Client: The target is a DNA-binding response regulator of the OmpR family, from Catenuloplanes.

Target sequence: MRQTTMPYLTSAFIVPATLPEPAPADPSDAPCVLVADDDEDVRALIEFTLEAAGYRVLTTGDGLSALSLAVQHRPQLILLDVVMPGMNGLDICYELRAKPRTTDIPVLMLSGRDAADDIDLGMTLGANYYMTKPFRPQELVNRVQRLLSMP

Starting minibinder: SLENLTEEQKKEQLDRIEIIKEFFDEQLEAAEARLKELEENGEDAEAQRAFVENYKKRAAILKEIFERRAERVRAQ

Predicted starting complex, target first:
């Protein structure tokens, strides 16, 4: 059964008519999305948008923390900014694929550049999809919903 | 980052901030319409009312964040 605290409320008025199948009613069972982006405004936007759509969200602005959180929490999806200080998103994507515990977690790359090379490299390193920044919040919700609905 | 933007980049950033703010307004409006529908039909509206109250507060915070971002863009 769906989570009772946030089932279809946000889906009924901010998402497409097709909804992901709901998790059991325990709020801790909501699908978890990890967001790694060093822009605090973008992080806040993504967190609010996805939480309103019924997801549990973890955020970080730091690539090493993103790897640690991914291993610790094993999220159902990782949104990963390409450009971050220290360990950038491409390096993180490679590391996620190299670890058995995280190798199967879908990765959506967020690119703030109109750069085919970064997109191609991310896909080669094992990213599943990409989205250019800036993005419309509805496009984000639709993409996440689709990725999490895949077997 | 926001620094050293061309005039075209400034316009693009400001337009995108408006799209984000409009999205929050549209979602809140839809959520309020759903609440009114439940209340008029005599249906249980407790969960929807709580959602609208929380959404309104959080959307207002984000709109303030992005308005400050717009001011930084304009000051470039």

Consultant: All structures and effects discussed here are computed predictions, with no experimental testing behind them.

Client: The binder's Arg69, on helix 2, forms salt bridges with the target's Asp39 and Asp41. What does Arg69Met do?

Consultant: It is predicted to diminish binding, and the design has no reliable placement on the target. Methionine is long but neutral, so it probably leaves the two aspartates short of a positive partner. The starting sequence remains the working design.

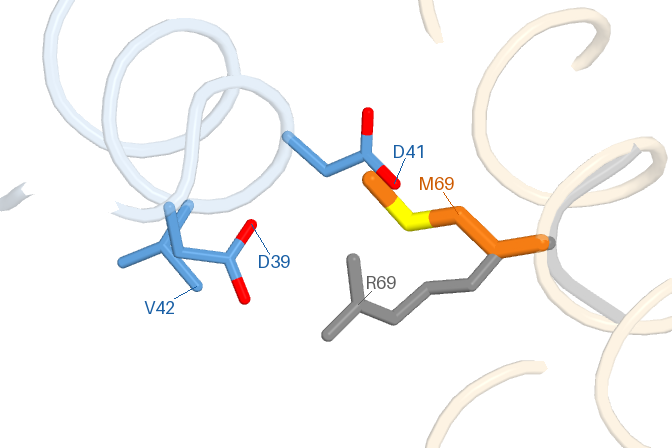
Arg69Met on the earlier pose, with the old side chain gray, the new one orange, and target Asp39, Asp41 and Val42 blue. The close-ups each come from a single predicted structure, whose polar contacts are dashed; the text counts only contacts that most of the models share.

Client: Also on helix 2, Arg58 lies against target Phe48 and pairs with target Glu51. What about Arg58Leu?

Consultant: Predicted binding diminishes sharply, so Arg58 stays. The complex is too uncertain to read new contacts from. A branched, wholly nonpolar side chain may sit poorly where an aromatic ring borders an acidic residue.

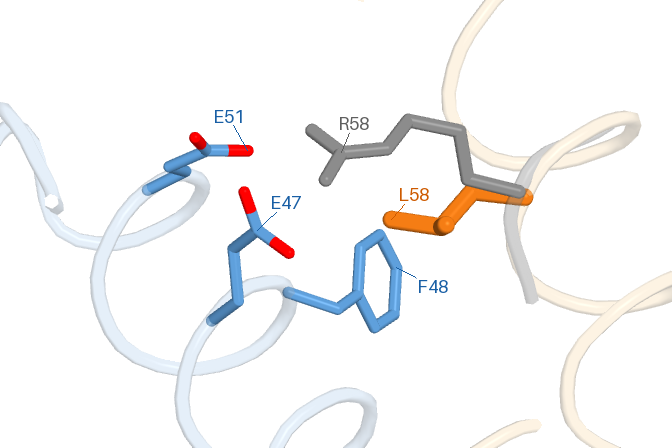
Arg58Leu on the earlier pose, near target Glu47, Phe48 and Glu51.

Client: Back at the arginine bridging target Asp39 and Asp41, how does Arg69Glu fare?

Consultant: This is predicted to diminish binding greatly, and no dependable pose emerges. Methionine only removes the charge, whereas glutamate sets a negative one beside two others. That repulsion would explain the larger loss. Arg69 is kept.

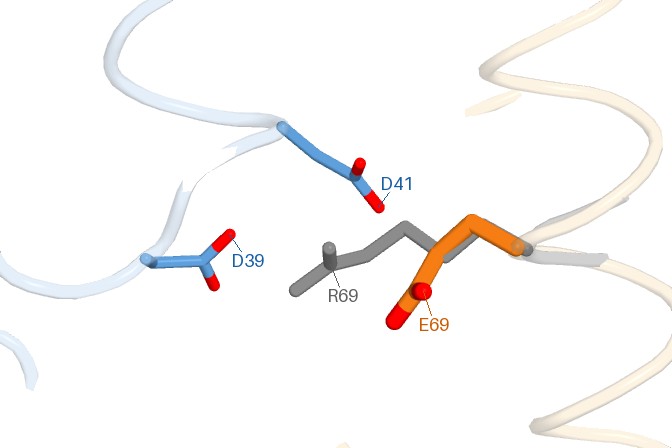
Arg69Glu on the earlier pose, beside target Asp39 and Asp41.

Client: On helix 1, Gln27 only grazes the target's Phe13 and Gln138. What happens with Gln27Leu?

Consultant: The prediction is for much diminished binding, with the binder's position left unresolved. Such light original contacts don't explain so large an effect, though the site may need a polar group. The working design is unchanged.

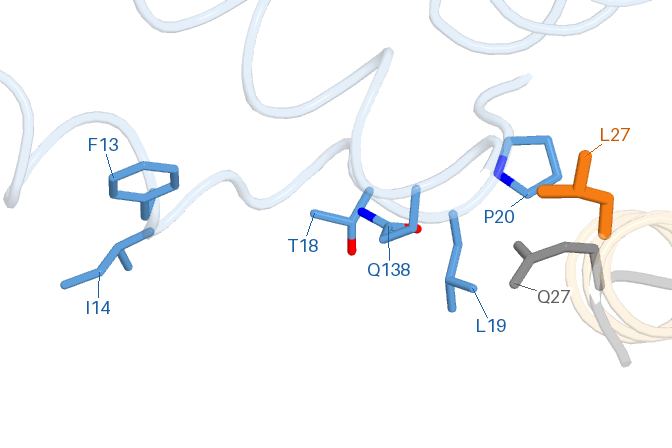
Gln27Leu, with target residues including Phe13, Ile14 and Gln138.

Client: A turn earlier, Phe23 rests on target Pro137 and Gln138. And Phe23Ile?

Consultant: It is predicted to diminish binding severely and is dropped. No trustworthy arrangement of the complex is found. Aromatic rings stack well on proline, and the shorter, branched isoleucine probably cannot supply that flat face.

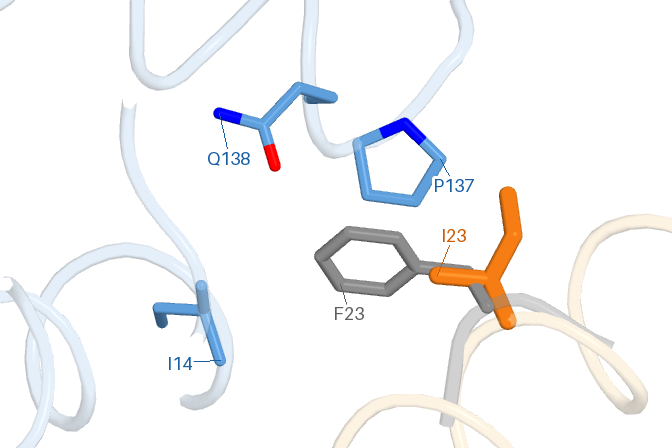
Phe23Ile on the earlier pose, near target Ile14, Pro137 and Gln138.

Client: What does Phe23Tyr do at that same contact with target Pro137 and Gln138?

Consultant: That substitution is predicted to boost binding, and it enters the working design. Tyrosine keeps both contacts and reaches target Thr49, while binder Glu12 gains a salt bridge with target Arg113. The retained ring probably preserves the stacking, but whether the gain comes from the hydroxyl or a small overall adjustment is unclear.

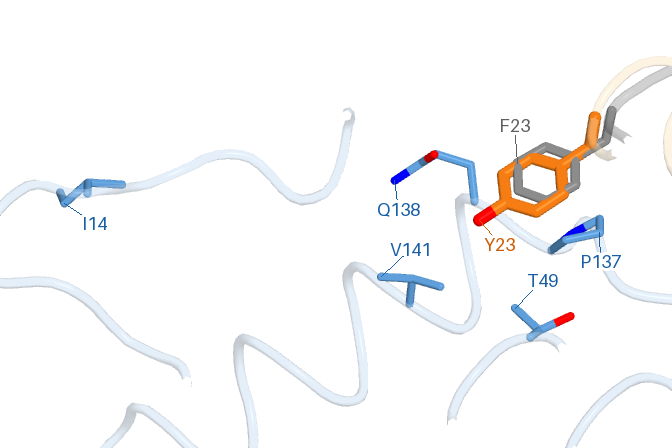
Phe23Tyr, with target residues including Thr49, Pro137 and Gln138.

Client: Ile65, on helix 2, sits against target Asp41. How about Ile65Ser?

Consultant: Binding is predicted to diminish, so isoleucine stays. Serine hardly reaches Asp41. A polar residue might seem the natural neighbor for an aspartate, but isoleucine's bulk likely matters more, perhaps by sheltering the nearby salt bridges from water.

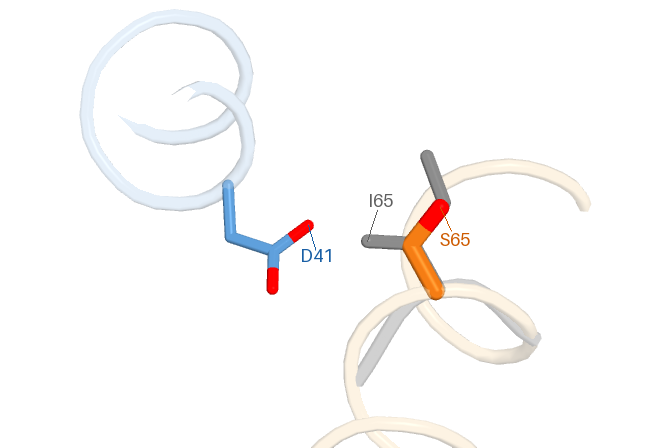
Ile65Ser beside target Asp41.

Client: Leu62, on the same helix, contacts target Ala44 and Phe48. What comes of Leu62Val?

Consultant: A boost in binding is predicted, and Val62 is carried forward. It keeps the Phe48 contact and exchanges Ala44 for Leu45. The shorter side chain may let the binder settle more snugly on this hydrophobic face of the target helix.

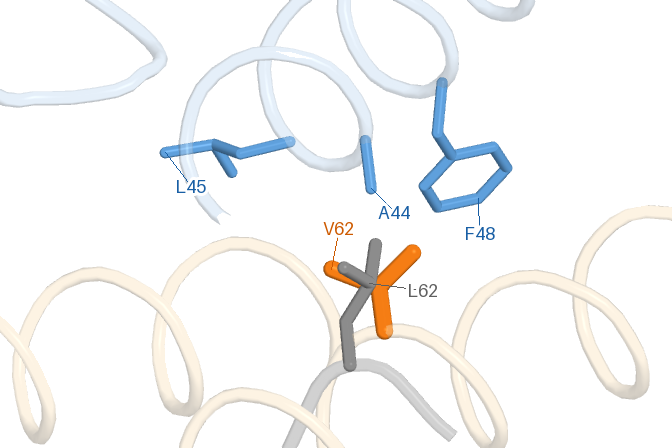
Leu62Val, facing target Ala44, Leu45 and Phe48.

Client: Arg16, on helix 1, touches target Pro134 and lies close to target Arg136. What is the effect of Arg16Trp?

Consultant: It is predicted to boost binding and joins Tyr23 and Val62 in the working design. Tryptophan nestles against the target's Val42, Leu45, Pro134 and Phe135 and hydrogen-bonds to the Phe135 backbone, although binder Ile20 loses touch with target Pro137. Filling a hydrophobic hollow, donating that bond and removing repulsion between two arginines could all contribute.

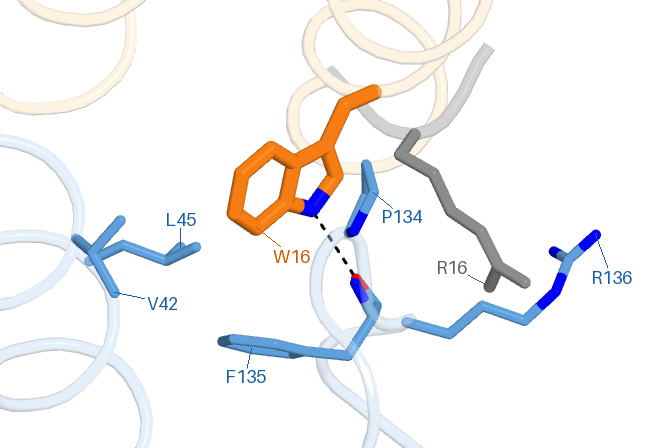
Arg16Trp among target Val42, Leu45, Pro134, Phe135 and Arg136.

Client: Phe24, on helix 1, covers target Leu45 and Phe48. What about Phe24Leu?

Consultant: Predicted binding is about the same, and Phe24 is retained. Leucine holds Phe48 but not Leu45. Binder Trp16 also loses Leu45, and binder Ala30 loses target Ile14, while binder Glu12 and Tyr23 pick up target Pro134 and Thr49, respectively. These changes may offset one another.

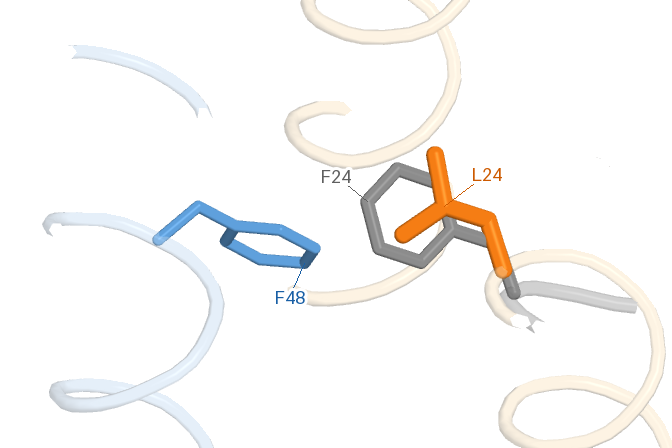
Phe24Leu near target Phe48, with the old binder laid onto the new pose.

Client: In the working design, Tyr23 lies on target Pro137 and Gln138. What if Tyr23Phe reverses that substitution?

Consultant: Binding is predicted to stay much the same. Phenylalanine keeps both contacts, though a few elsewhere lapse, including binder Val62 with target Leu45. With Trp16 and Val62 present, the ring seems to matter more than the hydroxyl. Tyr23 stays.

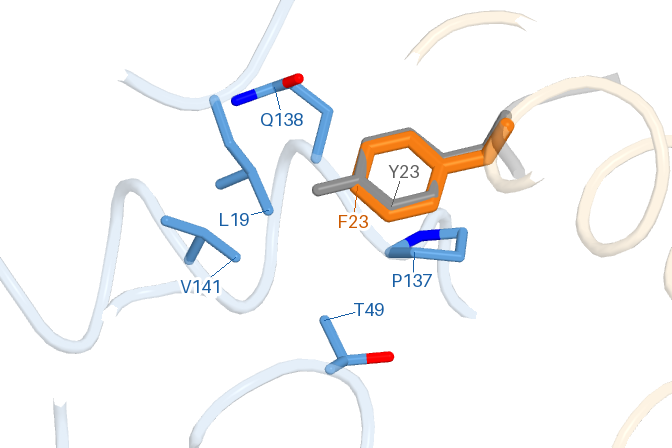
Tyr23Phe, with target residues including Thr49, Pro137 and Gln138.

Client: The binder's Phe51, on helix 2, meets Phe13 and Ile14 near the target's N-terminus. How does Phe51Trp do?

Consultant: No real change in binding is predicted, so it isn't adopted. Tryptophan contacts target Ala52 instead, and binder Ala30 and Gln48 lose their Ile14 contact and Phe13 hydrogen bond, respectively. The larger ring appears to trade one hydrophobic surface for another.

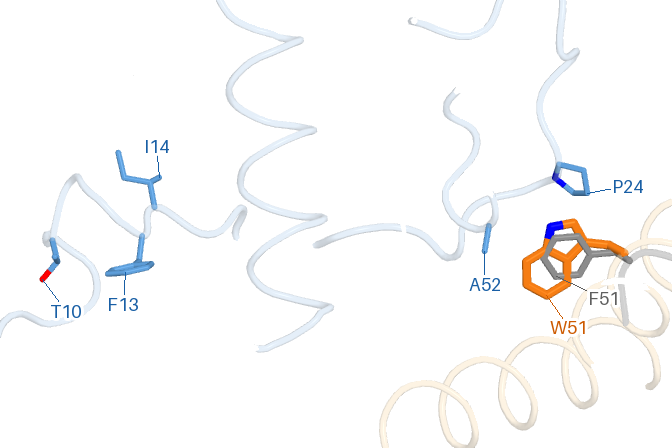
Phe51Trp, with target residues including Phe13, Ile14 and Ala52.

Client: Nearby, binder Gln48 touches target Phe13 and hydrogen-bonds to its backbone. And Gln48Phe?

Consultant: This leaves predicted binding roughly level, and Gln48 remains. The new ring finds no lasting partner and the binder shifts. Among other changes, its Trp16 and Val62 come off target Leu45 and its Glu12 meets target Pro134. The hydrogen bond seems dispensable.

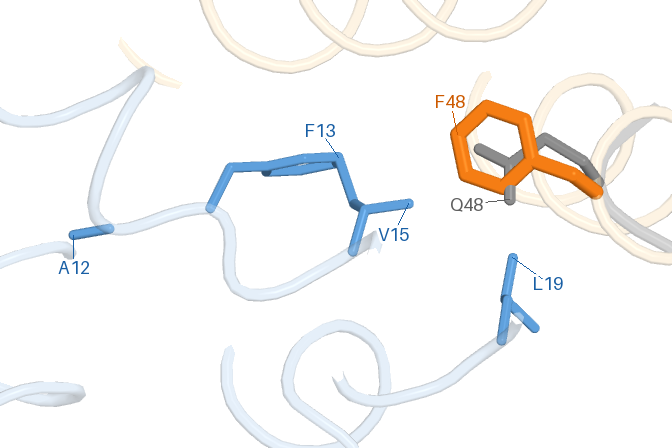
Gln48Phe near target Ala12, Phe13, Val15 and Leu19.

Client: Ala30, on helix 1, touches target Ile14. What does Ala30Ile bring?

Consultant: It is predicted neither to boost nor to diminish binding appreciably, so alanine stays. Isoleucine makes no consistent target contact, the pose moves, and binder Gln48 lets go of target Phe13. This stretch of the target may simply rearrange around added bulk.

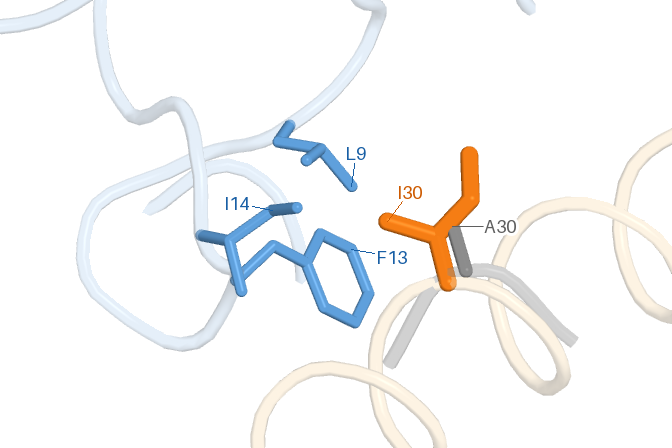
Ala30Ile near target Leu9, Phe13 and Ile14.

Client: Farther along helix 1, Glu37 just brushes target Pro16. What about Glu37Arg?

Consultant: Predicted binding hardly moves, and Glu37 is kept. Arginine rests on target Ala17, while binder Ala30 loses target Ile14. Neither proline nor alanine offers a charged partner, which may be why reversing the charge matters little.

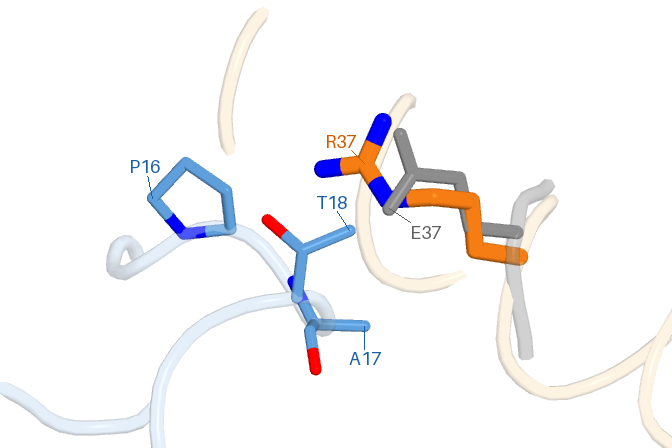
Glu37Arg beside target Pro16, Ala17 and Thr18.

Client: Arg58 still contacts target Phe48 and pairs with target Glu51. How does Arg58Gln fare?

Consultant: The design is predicted to bind about as well, and Arg58 stays. Glutamine keeps the Phe48 contact without the salt bridge, and binder Ala30 again loses target Ile14. So the charge looks optional here. Leucine's large loss may reflect its shape or lack of polarity, although that substitution was made in the starting design, which could be less forgiving.

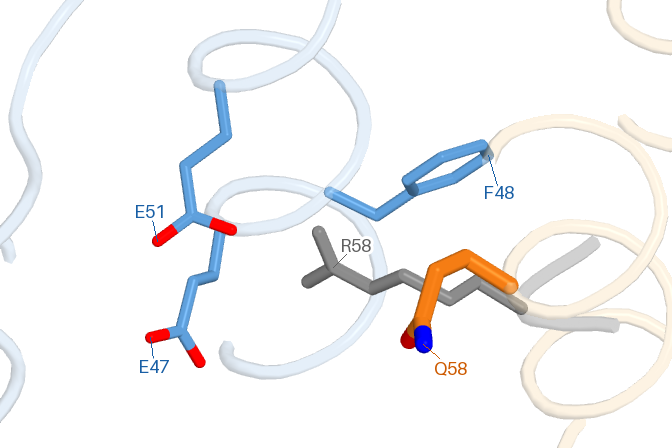
Arg58Gln near target Glu47, Phe48 and Glu51.

Client: Arg34, on helix 1, hydrogen-bonds to the backbone of target Ala12 and lies against target Phe13 and Val15. What happens with Arg34Phe?

Consultant: Binding is expected to be essentially unchanged, and the substitution is left out. Phenylalanine only skims Phe13. Shedding those contacts at so little cost suggests that they contribute little.

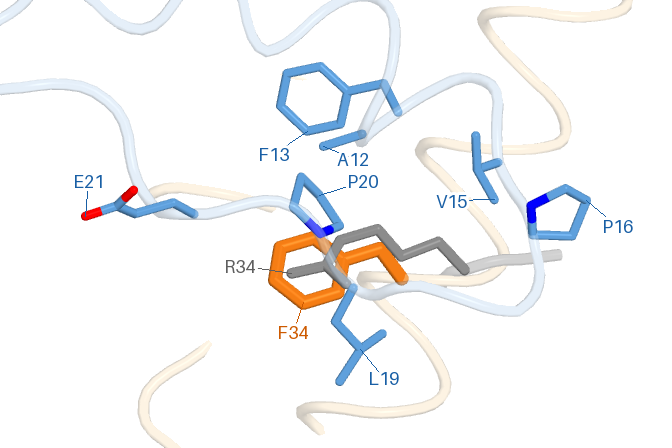
Arg34Phe, with target residues including Ala12, Phe13 and Val15.

Client: Glu64, on helix 2, has no persistent contact with the target. What about Glu64Lys?

Consultant: The prediction shows little difference in binding, so Glu64 remains. Lysine makes no stable contact either, and binder Ala30 slips off target Ile14. The position is probably too far from the target for its charge to count.

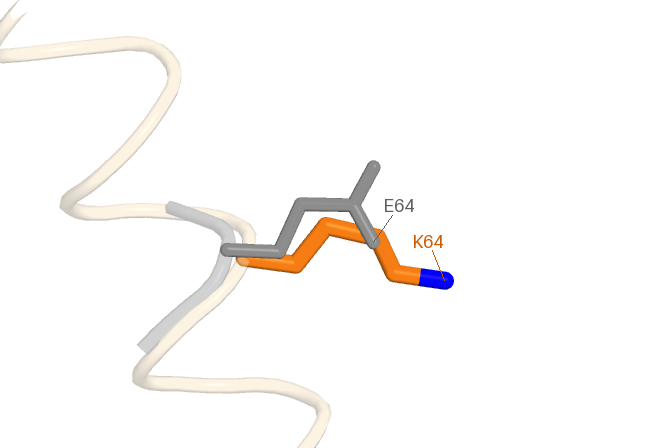
Glu64Lys, with no target residue close enough to be drawn.

Client: Returning to binder Gln48, which touches and hydrogen-bonds to target Phe13, what does Gln48Ile do?

Consultant: Predicted binding holds about steady, and the working design stands. Isoleucine lightly touches target Pro16 and Leu19, the pose shifts, and binder Ala30 and Phe51 lose target Ile14 and Phe13, respectively. As with phenylalanine, the interface seems to manage without glutamine's hydrogen bond.

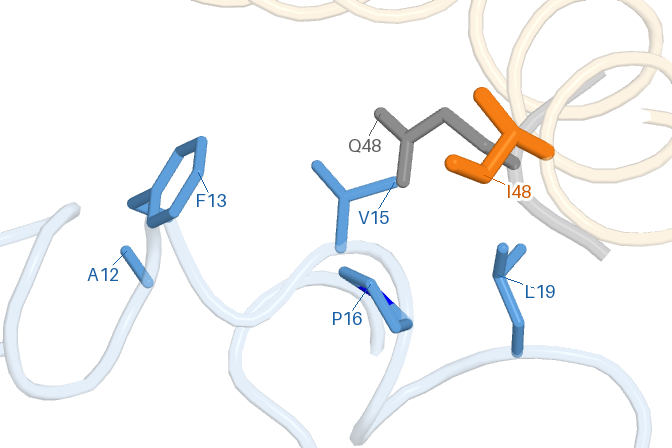
Gln48Ile, with target residues including Phe13, Pro16 and Leu19.

Client: Which design is best overall?

Consultant: The one combining Arg16Trp, Phe23Tyr and Leu62Val. Together they are predicted to boost binding greatly over the start, with a confidently modelled interface.

Final sequence: SLENLTEEQKKEQLDWIEIIKEYFDEQLEAAEARLKELEENGEDAEAQRAFVENYKKRAAIVKEIFERRAERVRAQ

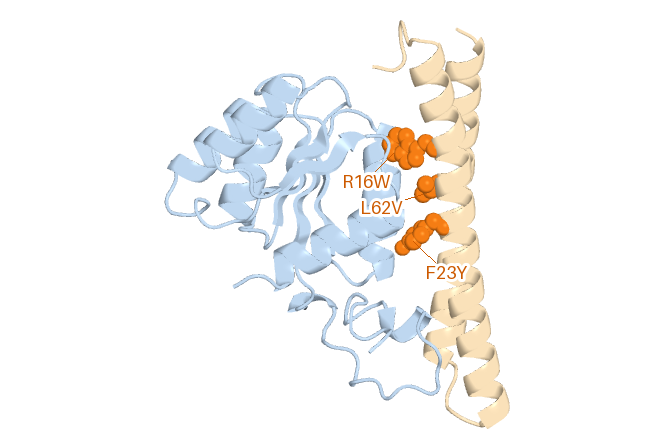
The final complex, with the target pale blue, the binder pale orange, and the side chains at Arg16Trp, Phe23Tyr and Leu62Val as orange spheres.

Client: So what does this target want from a binder?

Consultant: The predictions favor hydrophobic cover for the target's Leu45 and Phe48, supplied by binder Ile20, Phe24, Tyr55, Ala59, Val62 and Phe66. Valine does better than leucine at 62, and leucine is tolerated at 24. Alongside, they favor tryptophan at binder position 16, reaching the backbone of target Phe135, and an aromatic ring at 23 over target Pro137.

At the target's Asp39 and Asp41, they favor positive charge from binder Arg69, with Arg72 also pairing with Asp41 and a bulky residue such as Ile65 next to it. Binder position 58 accepts a long polar side chain, either arginine or glutamine.

They disfavor methionine and especially glutamate at binder position 69, serine at 65, isoleucine at 23, and leucine at 27 or 58. Substitutions at binder positions 30, 34, 37, 48 and 51, which face the target's N-terminal stretch, make little predicted difference, so the priority is the hydrophobic patch and the acidic pair beside it.